How does a small protein grip a surface where an exposed strand edge, oily side chains and positive charges lie close together? That is the problem posed by this site on a zinc-ribbon domain-containing protein from Novosphingobium.

Target sequence: MPRWNAAGLMEPTSLTDAAALRLVVRPVCRCGHSMTFDPHGLWWHFHQRGWDDRLSQVRNRFWCICCRSQWHKKVRPLRIETVTERSAAVVLPMPPEREWKRQSRALR

Starting binder, 79 residues: GDEEEVTEEDKEEFIRMMKRFRREFMRKVKALMKETGMSEKEVIEKKSFSFAFPTDDGLAIFLAYSGLELLKIFKKELN

In silico complex, binder last:
């Protein structure tokens, strides 16, 4: 469920929330780089695998290849941002329309 | 907390992933050559590339500003 922030704005707490709000998902690495994901494709990826889609848990599913190559360790992103942007750099396979409609109705 | 040591299995998986990654990179370079009319060298030097690779337990992400950064990483990891 989304939460109110200190500015009184509704913020997503999950990939489901991000997809419903049409917010692009952006992991931010400690090295300063970030990548943007289409929220529906990312949601579908987690949904098919039964993974916890709370953003605090989503962070644990990423690691940066650059950091892995440089430091020989899996390094989780510092945070997962959700942002308004026109498009994402990465679009994972999209959900069938019926699967997303089922999920979005459950939010209501 | 945000770092995880890699196992020998993790190292083997990473090499397989990087080989897949290199193939996908070259496929994207070829597609961009067709779309833009640029040479291979121009695409590698001028275009930026972003990848995410599903694994059994997650998503490896890679951020590069140019194909030159990717070539350096491929040379380092796949020699």
């Amino acid at each position: 469920m989304p939460r109110w922030n200190a500015a009184g704005l509704m913020e997503p707490t999950s990939l489901t929330d991000a997809a419903a709000l049409r917010l692009v998902v952006r992991p931010v690495c400690r090295c300063g780089h970030s990548m943007t994901f289409d929220p529906h494709g990312l949601w579908w990826h987690f949904h098919q695998r039964g993974w916890d889609d709370r953003l605090s848990q989503v962070r644990n599913r990423f690691w940066c290849i650059c950091c892995r190559s440089q430091w020989h360790k899996k390094v989780r992103p510092l945070r997962i941002e959700t942002v308004t942007e026109r498009s994402a750099a990465v679009v994972l396979p999209m959900p069938p329309e019926r699967e997303w409609k089922r999920q979005s109705r459950a939010l209501r | 907390g945000d770092e995880e040591e890699v196992t020998e299995e993790d190292k083997e998986e990473f090499i397989r992933m990087m080989k897949r990654f290199r193939r996908e990179f070259m496929r994207k370079v070829k597609a961009l050559m067709k779309e833009t009319g640029m040479s291979e060298k121009e695409v590698i030097e001028k275009k930026s590339f972003s990848f995410a690779f599903p694994t059994d337990d997650g998503l490896a992400i890679f951020l590069a500003y140019s194909g030159l950064e990717l070539l350096k990483i491929f040379k380092k990891e796949l020699n």

All structures and outcomes here come from computer prediction, and none from a laboratory measurement. Each variant is compared with its parent, the best design so far, and its changes are kept only if it scores above that parent. Residues belong to the binder unless marked as the target's.

## A60E/K76T

What does A60E/K76T do?

Result: It scores below the parent. In strand 2, A60 lies against target W63 and I65, whereas glutamate hydrogen-bonds to target H45 instead. In helix 3, threonine loses the bond from K76 to the backbone of target S69. Either change could be responsible.

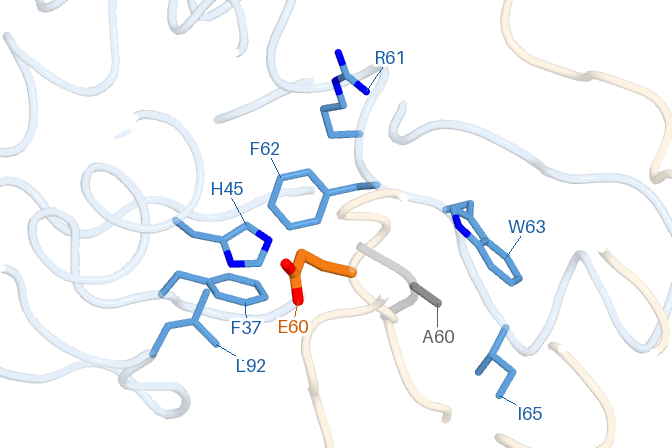
A60E, with the old side chain gray, the new one orange and target residues, including H45, W63 and I65, blue. Throughout, dashed lines are the polar contacts of just the one model drawn; the description keeps to bonds found in a majority of the models.

## E4Y/I61D

How does E4Y/I61D fare?

Result: It is expected to reduce affinity. Tyrosine in the N-terminal loop adds a hydrogen bond to target R76. Aspartate in strand 2 keeps the backbone pairing but loses target M35 and F62. A charge in this oily patch is a plausible cost, though neither change is tested alone.

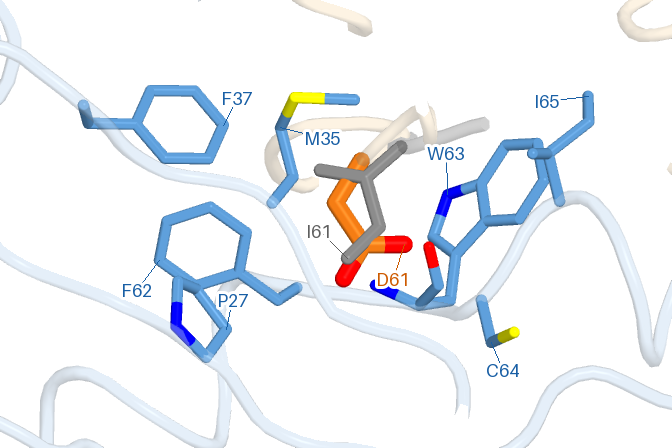
I61D among target M35, F37 and F62.

## F14P/F51I

What follows from F14P/F51I?

Result: The variant scores far below the parent. F14 in helix 1 rests on target I65 and R68, while F51 in strand 1 only grazes target M35. The variant cannot be placed reliably, so its contacts are unknown. Proline may disrupt the helix, but F51I could also contribute.

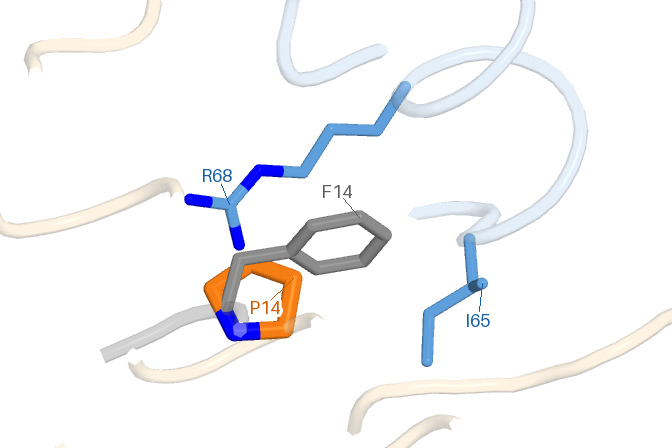
F14P beside target I65 and R68.

## L63V/K76I

Where does L63V/K76I rank?

Result: It scores below the parent. L63 in strand 2 spans target H33, S34 and M35, but the shorter valine reaches only the histidine. Isoleucine at 76 cannot hydrogen-bond to target S69 as lysine does. Both losses may matter.

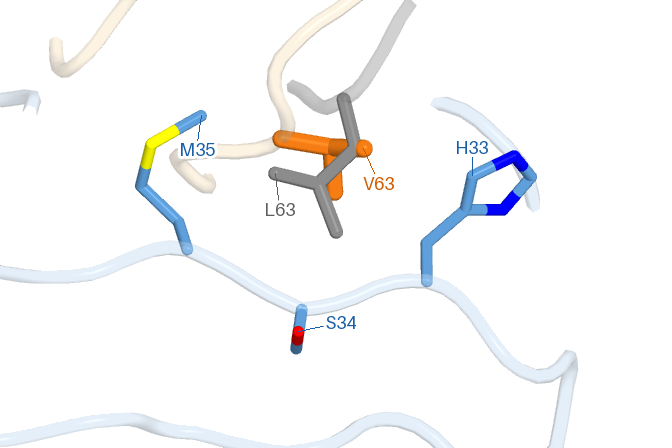
L63V with target H33, S34 and M35.

## Y65K

What is the effect of Y65K?

Result: It scores about level with the parent. This loop tyrosine touches and hydrogen-bonds to target H33, while lysine finds no lasting partner. The tyrosine's contact therefore appears dispensable.

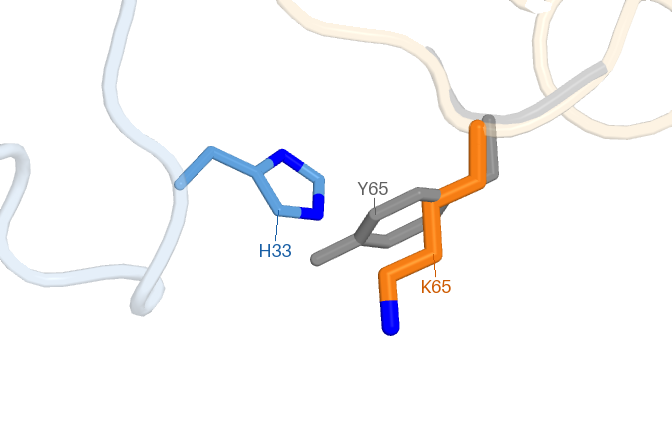
Y65K near target H33.

## F21M/E77H

How does F21M/E77H compare?

Result: It scores above the parent and replaces it. Methionine in helix 1 keeps the contact with target I65, and histidine in helix 3 keeps the hydrogen bond to target S69. Elsewhere, D10 gains a hydrogen bond, involving backbone, with target R68. Such similar contacts do not reveal which change helps.

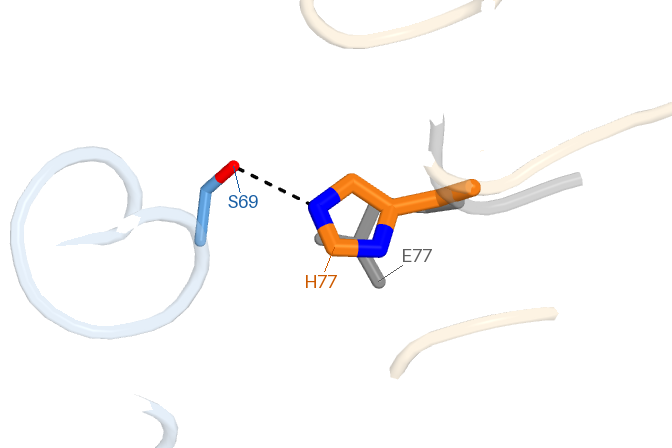
E77H next to target S69.

## E5Q/M17I

What happens with E5Q/M17I?

Result: The pair is expected to enhance affinity and is carried forward. Glutamine in the N-terminal loop gives up a salt bridge with target K73. In helix 1, M17 touches target W63 and I65, while isoleucine here touches only the tryptophan. These contacts do not explain the gain.

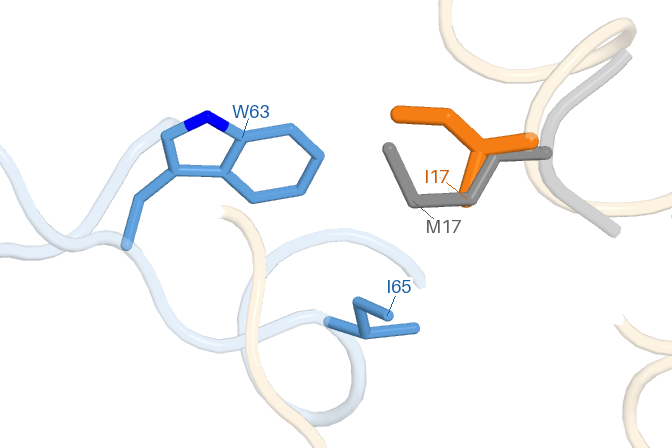
M17I with target W63 and I65.

## I73Q

How does I73Q affect helix 3 and the interface?

Result: It scores far below the parent. Isoleucine hardly meets target S69, and glutamine hydrogen-bonds to it. However, F14 loses target W63, F53 loses target I65, and D57 loses its bond to target R61. The isoleucine may support the binder's own fold, positioning these distant residues.

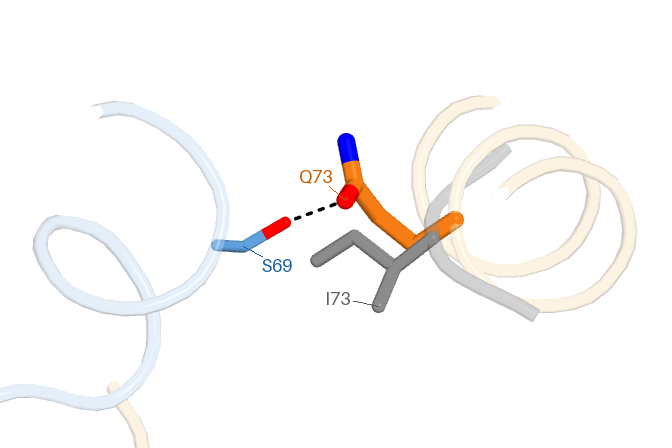
I73Q near target S69.

## F53L/T55G

What does F53L/T55G do in strand 1?

Result: It is expected to reduce affinity. F53 leans on target I65 and T55 brushes target W51 and W63, but neither replacement holds a steady contact. Lost aromatic packing, a backbone loosened by glycine, or both could account for this.

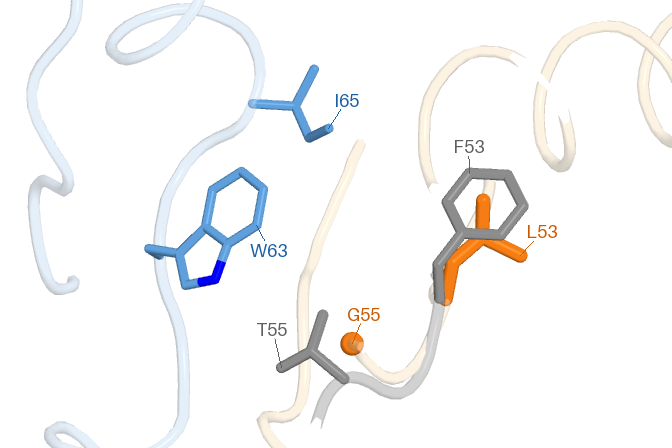
F53L/T55G with target W63 and I65.

## A60F

How does A60F turn out?

Result: The variant scores far below the parent. Like alanine, phenylalanine touches target W63 and I65, but F14 loses the former and F53 the latter. The ring probably crowds its neighbours. A need for a small residue here would also fit A60E/K76T.

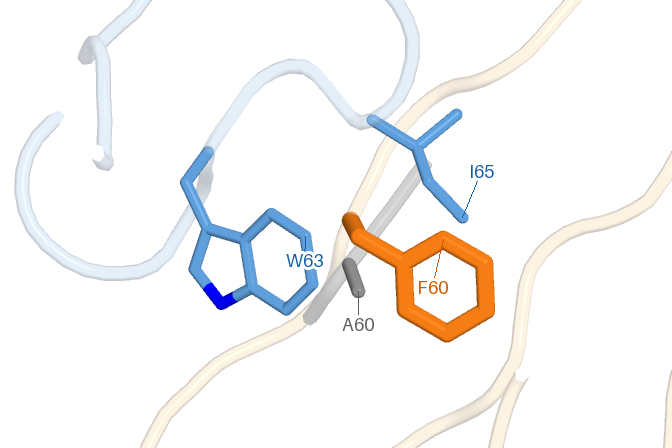
A60F beside target W63 and I65.

## I61N

What comes of I61N?

Result: Predicted affinity is essentially unchanged. Isoleucine contacts target P27, M35, F37 and F62. Asparagine retains only the methionine, along with the backbone bonds to target W63 and I65. Strand pairing may matter more than side-chain packing here, and the cost of E4Y/I61D may lie in the charge or in E4Y.

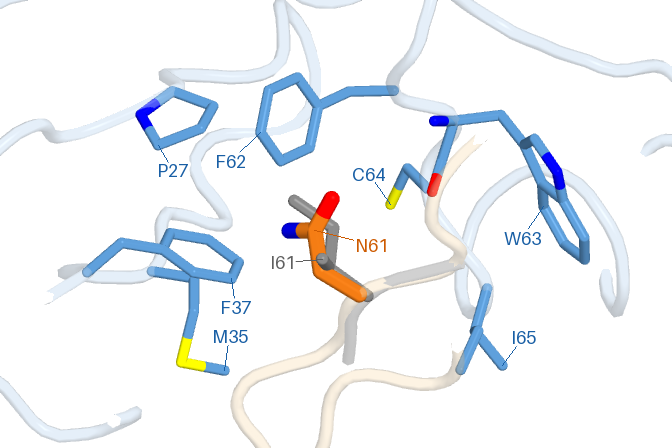
I61N among target P27, M35, F37 and F62.

## E3W/D10Q

Where does E3W/D10Q stand?

Result: It scores below the parent. Tryptophan trades salt bridges with target R30 and K73 for packing against target W71, K73 and V75. In helix 1, glutamine loses the salt bridge from D10 to target K74. The new packing apparently cannot make up for the lost charge pairs.

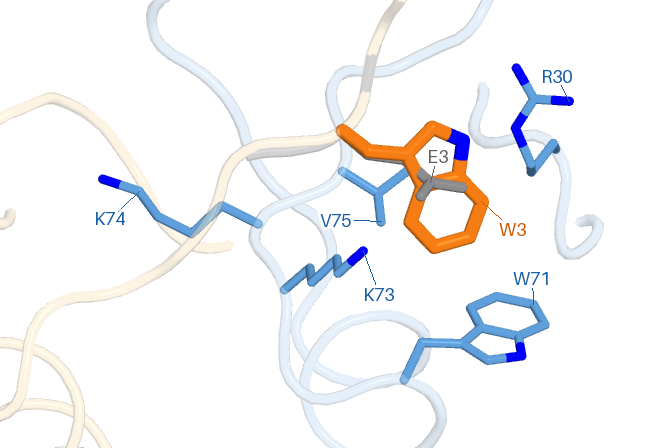
E3W with target R30, W71, K73 and V75.

## D57L

What does D57L do in the loop between the strands?

Result: It is expected to reduce affinity greatly. In this parent, D57 makes a backbone hydrogen bond with target R61 and a salt bridge with target K74. Leucine makes neither. Aspartate probably both suits the turn and complements the nearby positive charge.

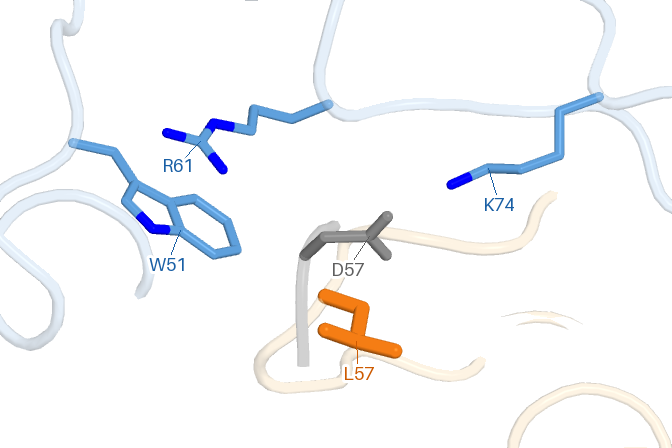
D57L near target W51, R61 and K74.

## E3Q

How does E3Q fare on its own?

Result: It scores below the parent. Glutamine is about the size of glutamate but neutral, so it loses the salt bridges to target R30 and K73 and only skims the surface. This points to the charge at position 3 as useful, in agreement with E3W/D10Q.

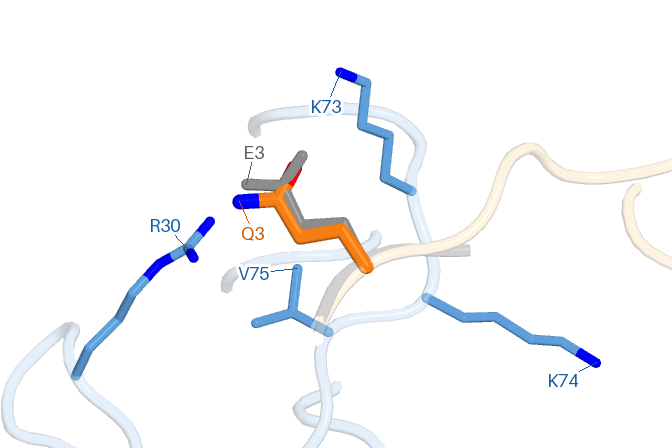
E3Q with target R30, K73, K74 and V75.

## V6D

What is the effect of V6D in the N-terminal loop?

Result: It is expected to reduce affinity. Valine nestles against target R68 and K73. Aspartate forms a salt bridge with that arginine and a backbone bond with target H72, but D10 stops packing against target K74 and D57 loses its bond to target R61. The new charge pair may pull the binder out of its better fit.

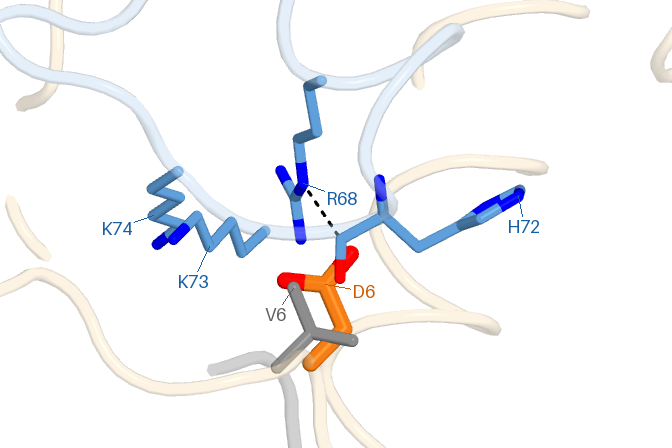
V6D among target R68, H72, K73 and K74.

## L59R

How does L59R in strand 2 compare?

Result: It scores far below the parent. Leucine sits against target H45, F62 and L92, and its backbone pairs with target R61 and W63. Arginine loses all of this and merely touches target R61. A long, positive side chain seems unable to occupy this largely hydrophobic pocket, disturbing the strand pairing too.

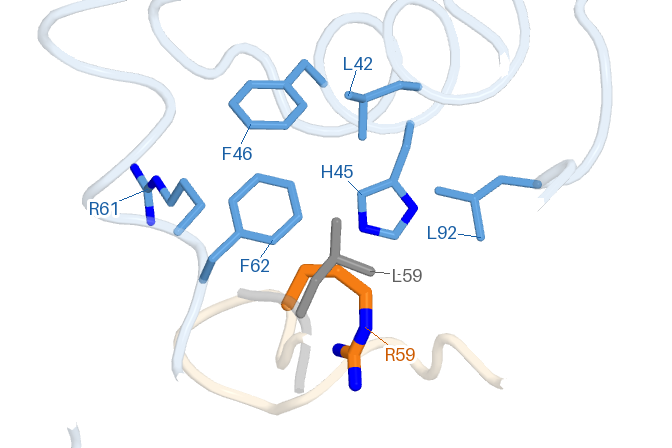
L59R with target H45, R61, F62 and L92.

## L63H

What happens with L63H?

Result: It scores far above the parent and takes its place. The parent's leucine now contacts only target H33, whereas histidine lies against target S34 and M35. Meanwhile, binder F62 and E69 gain contacts with target H33. The flat, polar ring may seat this end of strand 2 better against the target's loop.

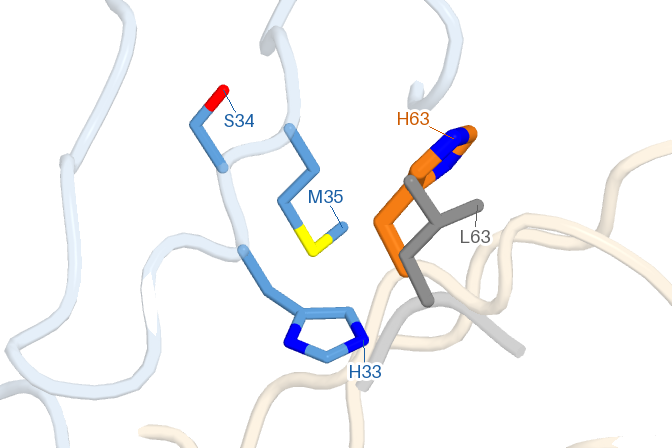
L63H beside target H33, S34 and M35.

## Y65N

Where does Y65N rank?

Result: It scores about the same as the parent and is not kept. Tyrosine bonds to the backbone of target G32 and rests on target H33, which asparagine scarcely reaches. As with Y65K, the ring appears to add little.

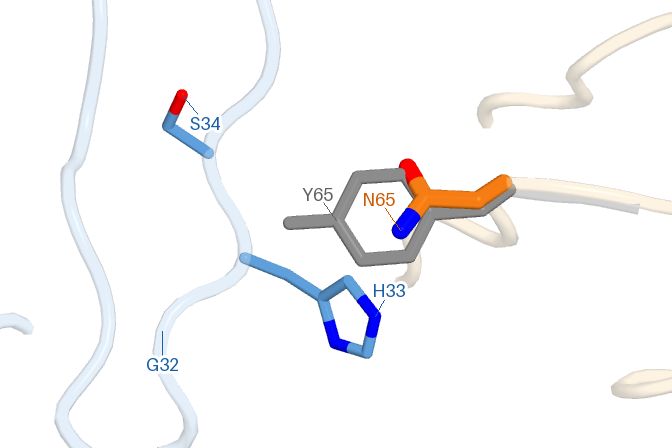
Y65N near target G32, H33 and S34.

## The design and its target

The best design carries E5Q/M17I/F21M/L63H/E77H and scores far above the start.

Its sequence: GDEEQVTEEDKEEFIRIMKRMRREFMRKVKALMKETGMSEKEVIEKKSFSFAFPTDDGLAIFHAYSGLELLKIFKKHLN

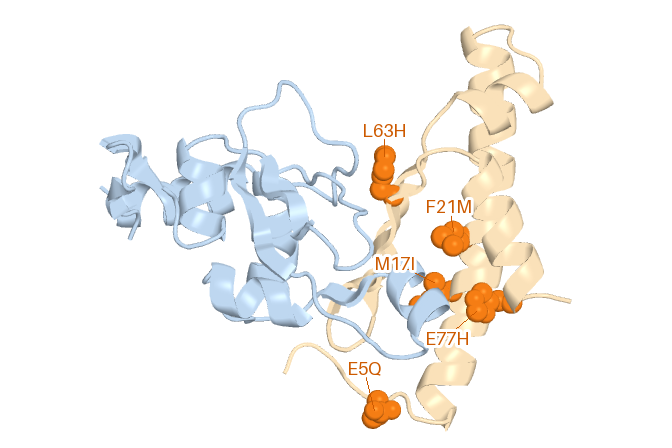
The final complex, with the target pale blue, the binder pale orange and side chains that differ from the start as orange spheres.

The predictions favor a binder whose strand 2 pairs with the target backbone at R61, W63 and I65. Along that binder strand they favor hydrophobic leucine at 59, small alanine at 60 and histidine at 63. Position 61 accepts isoleucine or neutral asparagine, and loop position 65 tolerates lysine or asparagine.

Around the strand, the favored design covers target W63 and I65 with nonpolar F14, I17, M21 and F53, and meets target S69 with K76 and H77, although these positions are tested only in pairs. Acidic E3 and D57, and possibly D10, suit the target's basic residues, while V6 and I73 are best left nonpolar.

The predictions argue against bulk at 60, charge at 59 and probably at 60 and 61, loss of those acids, and probably proline in helix 1. They also disfavor a new hydrogen bond or salt bridge that comes at the expense of the surrounding fit.